The target is translation initiation factor IF-1, a small protein that helps start protein synthesis on the ribosome. The site is a patch of strands and loops with a short helix at one edge, and the binder is an antibody Fv.

Target sequence: MKGNRKRKRKDITRENTRQESLESTKDSAIRVPGIALESLPGNLFTVELTENGHKVVAYLAGKMMKHKIWVLPGDQVTVELSPYDLSRGRIIWRKPEK

Starting Fv: VH: QVQLQESGPGLVAPSQSLSITCTVSGFSLTSYGVNWVRQPPGKGLEWLGMIAYNGGTGYNSALKSRLSISKDNSKSQVFLKMNSLHTDDTARYYCARGRFWDFAYWGQGTTVTVSS VL: DIVLTQSPASLSASVGETVTITCRASGNIDNELAWYQQKQGKSPQLLVYYASNLEDGVPSRFSGSGSGTQYSLKINSLQPDDFGSYYCQHDDEYITFGGGTKLEIK

Co-folded model of the target and the binder:
């Protein structure tokens, strides 16, 4: 995703957030499922993408830290890929555990 | 070695168009996106636009009616075109490679002066 | 549209001092903020990404912090090589830079 989404609404904080899109490159955020493999320094994680097996490095999105949602190896996650680097992203969701 | 090198016209007349080429090496444009940033003399940084690895583009809303960004993956080149130039468009123009959502690698920039 | 406001716009300091530069966002940016150093006549260089992660090769006397709408870059024990301009940057729908802080030798 290019860092210039069309609009970001401060009052939308849940998973049903309004789309954030760029008019000429609108709503092109790529979000893919993965499994966290290991924790790295700087709140980074290696994540294996379940659809193609590729590994990316992702940081834990600030909203997850704000809500005290942390990630451990083995957790199922969703990664938003950077539009600037196919091997980088941020973890935006973790499957709840029982 | 990741490198980016801008090449532009130097001097351009008002109302004409600007074309700048960013030639990259050490990485593939099919895996990495490129951003354009400019800096007027003595002023701050202004983002112009980007092209993602998959060809998607984004533009600064204040400038998007005048901007076009494209690339040729096989030539490792990214192109910036800006129409209807004003003297306010005088600046140093940079291309930069993103990583997460930041710019880890920058070219050295090319100065463009818009003057009659 | 997020606006980043840096303060101070300029700052004079001596070698060995500690300085702090701030960047305030017009809305919550969830730590999606980077810091750059630009020395006179040179291209910007990434210092900090994701608010507090130091880029490889950047001296540990630099540190980023903050959350929500307020972020800071701290430079401990200033060295002669640290003088120049500093910019914060946020990436959402648009990439936005702060107006810059010029750090000059006193």
């Amino acid at each position: 995703m290019k860092g210039n989404r069309k609009r970001k609404r401060k009052d939308i904080t849940r998973e049903n957030t309004r789309q954030e899109s760029l008019e000429s490159t609108k709503d092109s955020a790529i979000r893919v499922p993965g499994i966290a493999l290991e924790s790295l320094p700087g709140n980074l994680f290696t994540v294996e993408l379940t659809e193609n097996g590729h590994k990316v490095v992702a940081y834990l999105a600030g909203k997850m830290m704000k809500h005290k949602i942390w990630v451990l190896p083995g957790d199922q996650v969703t990664v938003e890929l950077s539009p600037y680097d196919l091997s980088r992203g941020r973890i935006i969701w973790r499957k709840p555990e029982k | 070695q990741v490198q980016l090198q801008e090449s532009g016209p130097g001097l351009v007349a008002p109302s004409q168009s600007l074309s700048i080429t960013c030639t990259v090496s050490g990485f593939s444009l099919t895996s990495y996106g490129v951003n354009w940033v400019r800096q007027p003399p003595g002023k701050g940084l202004e983002w112009l636009g980007m092209i993602a690895y998959n060809g998607g583009t984004g533009y600064n809303s204040a400038l998007k009616s005048r901007l076009s960004i494209s690339k040729d993956n096989s030539k490792s080149q990214v192109f910036l075109k800006m129409n209807s130039l004003h003297t306010d468009d005088t600046a140093r123009y940079y291309c930069a490679r993103g990583r997460f959502w930041d710019f880890a690698y920058w070219g050295q920039g090319t100065t463009v002066t818009v003057s009659s | 549209d997020i606006v980043l406001t840096q303060s101070p716009a300029s700052l004079s300091a001596s070698v060995g001092e500690t300085v702090t530069i701030t960047c305030r966002a017009s809305g919550n940016i969830d730590n999606e903020l980077a810091w750059y150093q630009q020395k006179q006549g040179k291209s910007p260089q990434l210092l900090v990404y994701y608010a507090s992660n130091l880029e490889d090769g950047v001296p540990s006397r630099f540190s980023g912090s903050g959350s929500g709408t307020q972020y800071s870059l701290k430079i401990n024990s200033l060295q002669p090589d640290d003088f120049g301009s500093y910019y914060c940057q946020h990436d959402d729908e648009y990439i936005t830079f702060g107006g810059g802080t010029k750090l000059e030798i006193k």

Every structure and outcome here comes from computation, and none has been measured in a lab. Numbering runs sequentially along each chain; antibody residues carry VH or VL, and those without a prefix are the target's.

In the starting model, VH meets the loop from Ser82 to Leu86 and the neighboring strands, while VL lies over Tyr59, Arg90 and the helix beginning at Gly62. This design is the current lead until a variant beats it.

Round one tries VH F100V + VL E93Y, and predicted affinity decreases sharply. VH Phe100, in CDR-H3, rests against Val57, Tyr59 and Arg88, while VL Glu93 touches Leu22. Valine cannot cover the same surface as a phenyl ring, but the variant has no reliable placement, so neither swap can be singled out. Both are dropped.

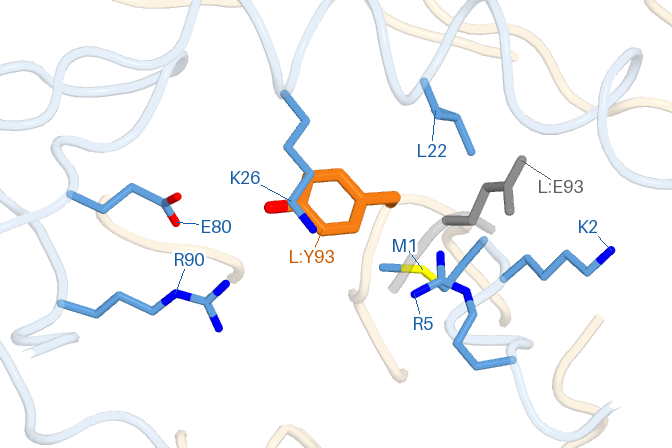
VL E93Y near Leu22 and Lys26, with the old side chain gray, the new one orange and target residues blue. These views use one predicted model apiece and draw its polar contacts as dashes; the discussion ignores those that don't recur across predictions.

With VH Y53P + VL E32K + VL I95L, computed binding goes far down. VH Tyr53 lies along Ile30 and the Ser82 loop, hydrogen bonding to the backbones of Ser82 and Pro83; proline has neither its aromatic ring nor a backbone NH. VL Glu32 forms a salt bridge with Arg90, which lysine would be expected to repel. VL Ile95 only grazes Tyr84. No dependable complex emerges, and the lead stands.

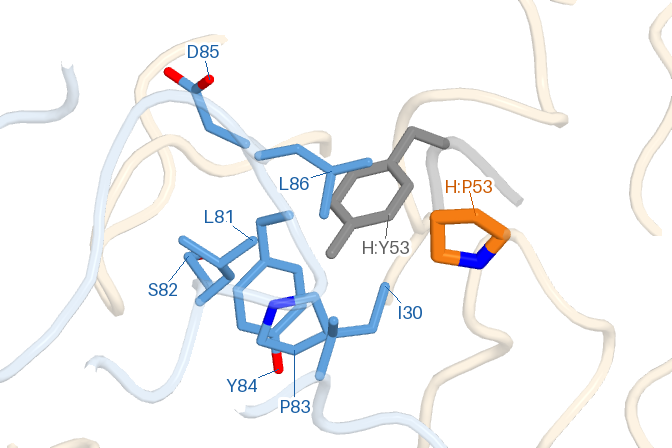
VH Y53P beside Ile30 and the stretch from Leu81 to Leu86.

VH G33F + VL D30H is strongly disfavored by the calculation. VH Gly33, in CDR-H1, makes a main-chain hydrogen bond with Tyr84, a close approach that may leave no room for a side chain. VL Asp30 sits against Gly62 and Lys63, where histidine would give up a complementary charge. The variant finds no settled position and is set aside.

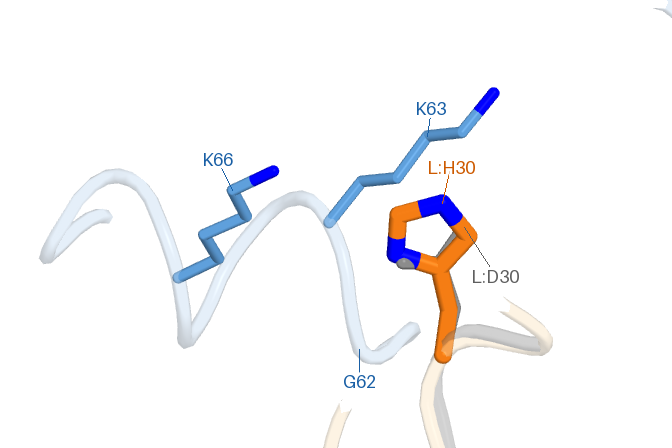
VL D30H, laid onto the earlier pose, with Gly62, Lys63 and Lys66.

Next comes VH R99P + VH F100I + VL Y50H, for which predicted affinity is much lower. The backbones of VH Arg99 and VH Phe100 both hydrogen bond to Ser82, and proline could distort that part of CDR-H3 just as isoleucine removes its neighbor's ring. VL Tyr50 contacts Tyr59, Met65 and the Leu60 backbone. Without a trustworthy model of the variant, their shares of the loss are unknown. None is kept.

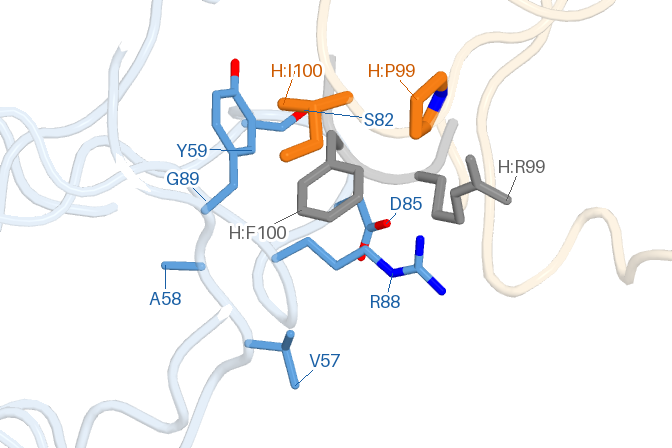
VH R99P + VH F100I among Val57, Tyr59, Ser82 and Arg88.

For VH A52V + VL N53D, computed binding goes down steeply. VH Val52 keeps the alanine's contact with Pro83 and adds Thr25, but the Fv shifts and VH Tyr53 loses its hydrogen bonds to the Ser82 and Pro83 backbones. VL Asp53 also lacks the bond that asparagine donated to the Gly42 backbone. New salt bridges to Asp85 and Arg7 apparently do not compensate, and the starting design stays ahead.

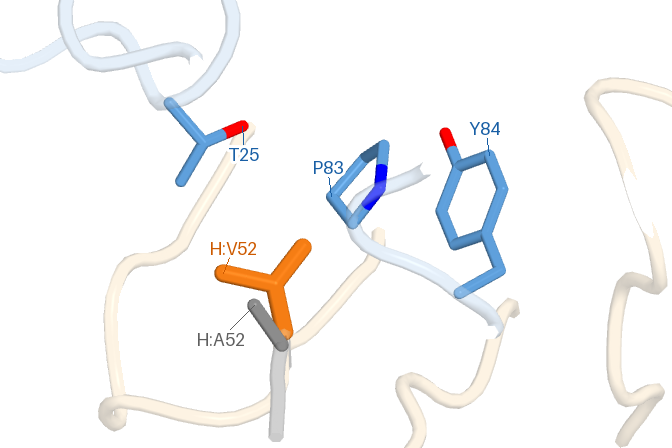
VH A52V next to Thr25, Pro83 and Tyr84.

VH G33Y + VH Y53F + VL E32D brings a large decrease in predicted affinity. Again a ring replaces the glycine that meets Tyr84. VH position 53 loses the hydroxyl that probably bonds to Ser82, and VL position 32 has less reach toward Tyr59 and Arg90. Any of these could contribute to the uncertain placement, and all are discarded.

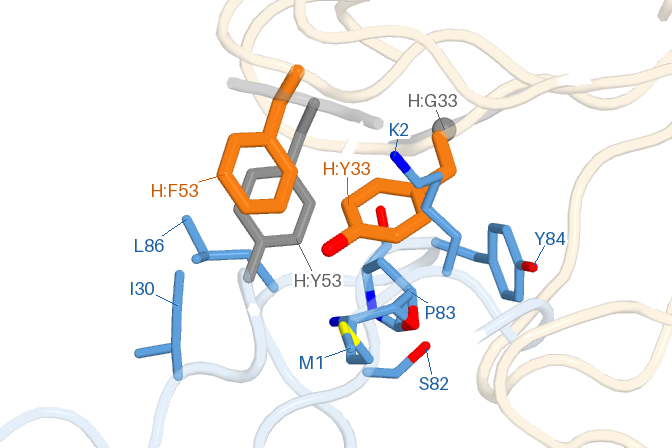
VH G33Y + VH Y53F, laid onto the earlier pose, with Ile30, Ser82, Pro83 and Tyr84.

With VH N35M + VH R99K, predicted affinity increases. VH Met35 gives up the asparagine's contact with Tyr84, but VH Trp101 and VH Phe103 now meet that ring. VH Lys99 stays against the like-charged Arg88 and loses the backbone bond to Ser82, and VL Asp91 loses its bond to Tyr84. Better packing around Tyr84 may outweigh those losses, though the contacts do not settle it. The pair becomes the current lead.

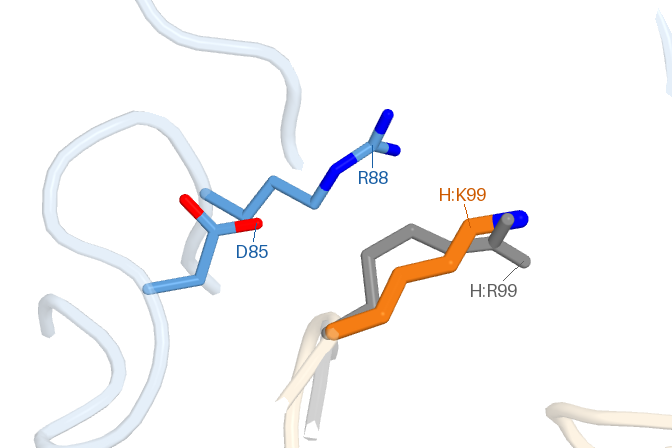
VH R99K near Asp85 and Arg88.

On that background, VH A52H + VH G98S + VL D30A is heavily disfavored by the calculation. VH Ala52 touches Pro83 and VH Gly98 skims Tyr84 and Asp85, so both swaps add bulk close to the same loop. VL Ala30 removes an acid beside Gly62. Crowding is plausible, but no credible complex is available to confirm it, and the lead is unchanged.

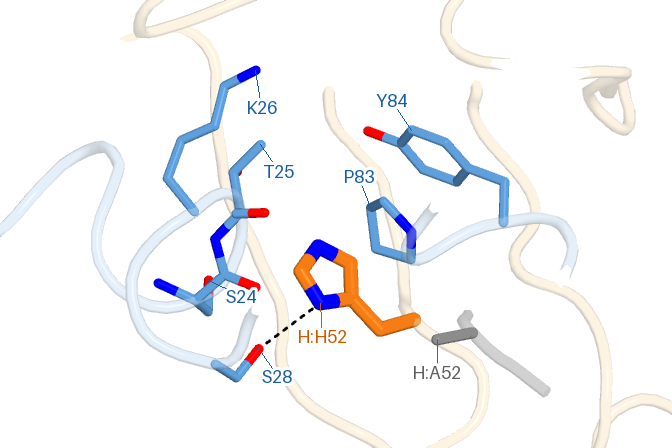
VH A52H with Thr25, Lys26, Pro83 and Tyr84.

Predicted affinity is also far lower for VH G98Y + VH F103M. The first swap puts a large ring where glycine passes Tyr84 and Asp85, and the second removes the ring that has recently come to rest on Tyr84. Either might disturb the fit around that tyrosine. The variant cannot be placed with confidence and is dropped.

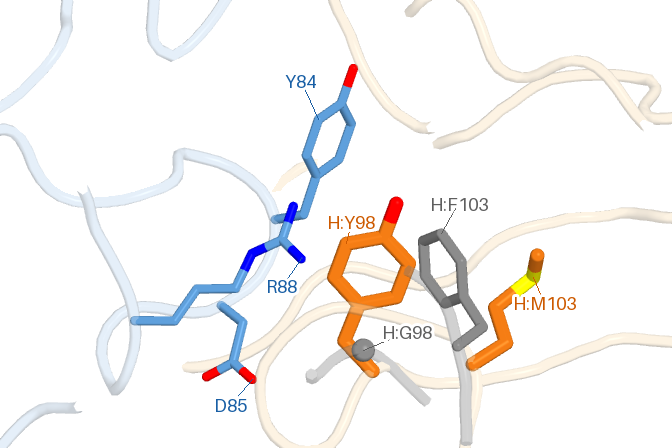
VH G98Y + VH F103M around Tyr84, Asp85 and Arg88.

In the round with VH F100G + VL D92W, computed binding goes down. VH Gly100 keeps the backbone bond to Ser82 and adds one to Asp85, but the phenylalanine's contacts with Val57, Ala58, Tyr59 and Arg88 vanish, and VH Lys99 leaves Arg88. VL Trp92 trades a backbone bond to Lys26 for contact with Lys63 and Arg90. Main-chain bonds seem able to hold the loop in place without making up for the ring. Neither swap is retained.

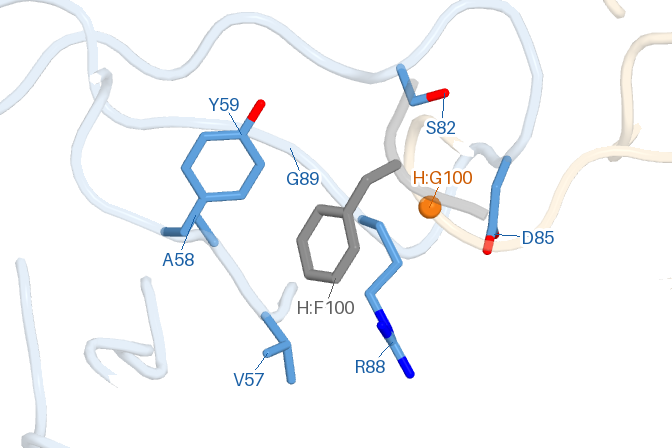
VH F100G with Val57, Tyr59, Ser82, Asp85 and Arg88.

VH W101F + VL E32D + VL N53I gives lower predicted affinity. VH Phe101 still lies on Glu80 through Pro83, Gly89 and Arg90, but misses Tyr59 and Tyr84, which tryptophan reached. VL Asp32 keeps the Arg90 salt bridge and likewise loses Tyr59. VL Ile53 touches Tyr59 instead of bonding to Gly42, and the Fv shifts. The smaller side chains appear to span the site less well, and the lead holds.

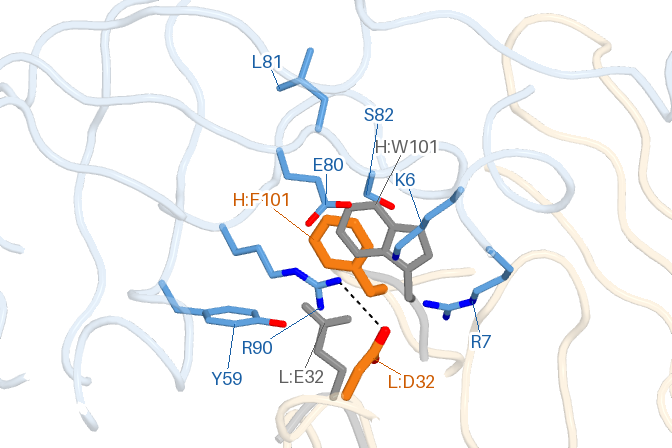
VH W101F + VL E32D near Tyr59, Glu80 and Arg90, with the old binder laid onto the new pose.

After VH G33A + VH K99Y, predicted affinity decreases greatly. VH Tyr99 replaces a flexible lysine against Arg88, and VH Ala33 adds just a methyl group beside the main-chain bond to Tyr84. Every replacement of that glycine so far has left the complex unresolved, suggesting a tight fit, though each came with other swaps. These two go no further.

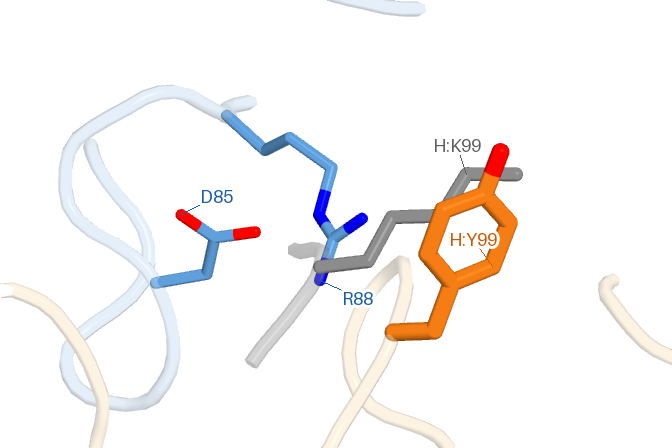
VH K99Y beside Asp85 and Arg88.

The calculation disfavors VH Y32A + VH G58L + VH Y59K. VH Tyr32 lies against Asp85, whereas alanine only brushes the loop. VH positions 58 and 59 have no lasting target contact before or after. The Fv moves, and VH Tyr53 loses contact with Ser82 and Asp85, which new contacts at Gly62 and a salt bridge to Asp85 do not seem to offset. The current lead remains.

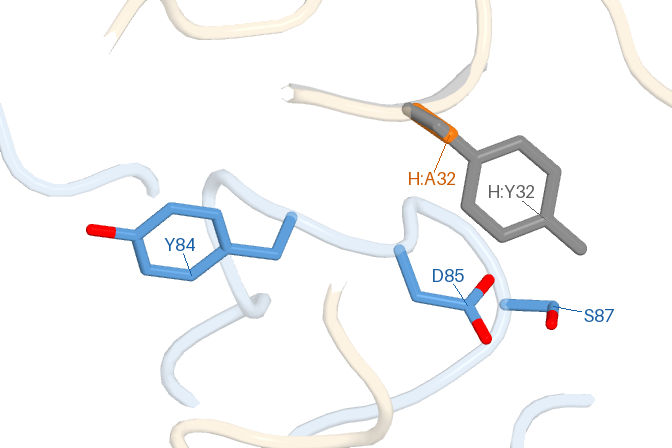
VH Y32A with Tyr84, Asp85 and Ser87.

With VH M50Y + VL D92E + VL Y94V, computed binding goes up. VH Tyr50, in CDR-H2, gives up the methionine's contact with Pro83 but keeps Tyr84, which VH Tyr53 now meets as VH Trp101 lets go. VL Glu32 regains a hydrogen bond to Tyr59. VL Glu92 loses the backbone bond to Lys26, and VL position 94 still has no steady partner. Aromatic company for Tyr84 is a reasonable explanation, though unproven. All three swaps are carried forward.

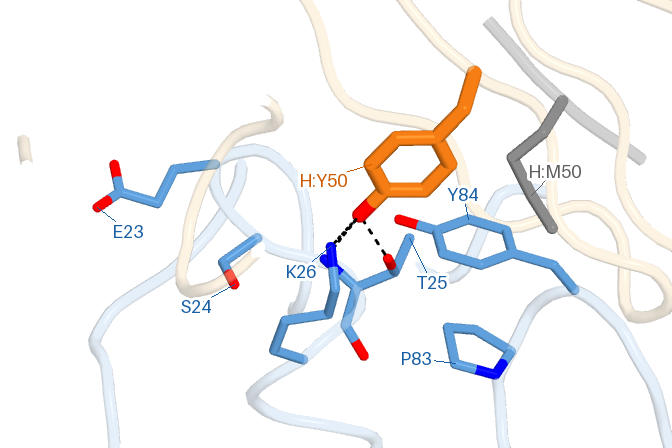
VH M50Y near Lys26, Pro83 and Tyr84.

Added to that lead, VH A52D + VL Y50H is favored by the calculation. VH Asp52 still touches Pro83, so this position can take more than alanine. VL His50 keeps Tyr59 and the Leu60 backbone bond while losing Met65, and VL Glu32 lies closer against Arg90. These modest changes do not clearly explain the gain. VL Y50H also appeared in round four, which suggests that the CDR-H3 swaps caused that loss, although the background differed. Both swaps are kept.

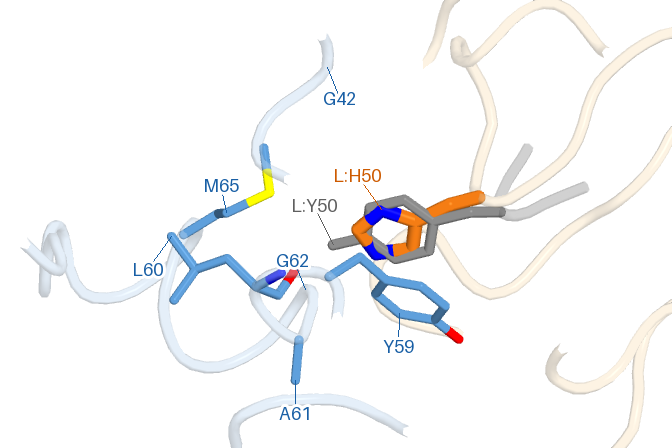
VL Y50H with Tyr59, Leu60 and Met65.

That variant is the best of the run, with a confidently modelled interface and much higher predicted affinity than the start. It carries VH N35M + M50Y + A52D + R99K and VL Y50H + D92E + Y94V.

Final Fv: VH: QVQLQESGPGLVAPSQSLSITCTVSGFSLTSYGVMWVRQPPGKGLEWLGYIDYNGGTGYNSALKSRLSISKDNSKSQVFLKMNSLHTDDTARYYCARGKFWDFAYWGQGTTVTVSS VL: DIVLTQSPASLSASVGETVTITCRASGNIDNELAWYQQKQGKSPQLLVYHASNLEDGVPSRFSGSGSGTQYSLKINSLQPDDFGSYYCQHDEEVITFGGGTKLEIK

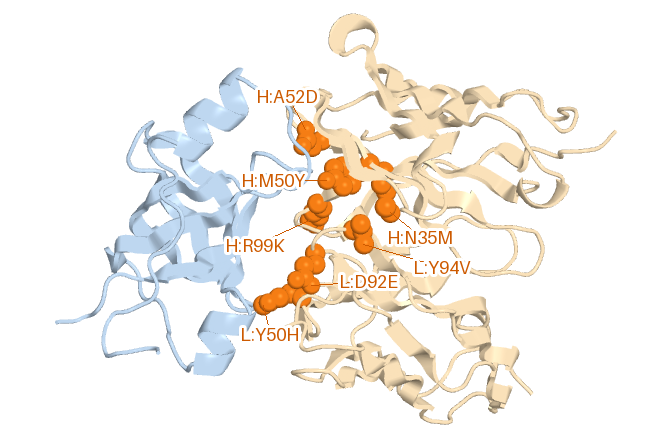
The whole final complex, with the target pale blue, the binder pale orange and side chains that differ from the start as orange spheres.

The predictions favor a binder that grips the Ser82 to Leu86 loop through backbone hydrogen bonds, made by VH Ser31, Gly33, Tyr53 and Phe100, and flanks Tyr84 with aromatics such as VH Tyr50 and Phe103. They favor large rings, VH Phe100 and Trp101, across the strand surface of Val57, Tyr59 and Arg88 to Arg90. On the VL side, the preferred designs have glutamate at 32 to reach both Arg90 and Tyr59, histidine or tyrosine at 50 to bond to the Leu60 backbone, and asparagine at 53 for Gly42.

The computed results argue against side chains at VH 33 and 98, smaller residues at VH 32, 100 and 101, proline at VH 53 or 99, and a positive charge facing Arg90. VH 52 accepts alanine or aspartate, while variants with valine or histidine fare poorly. Since every round combines swaps, these preferences are inferences from the pattern as a whole.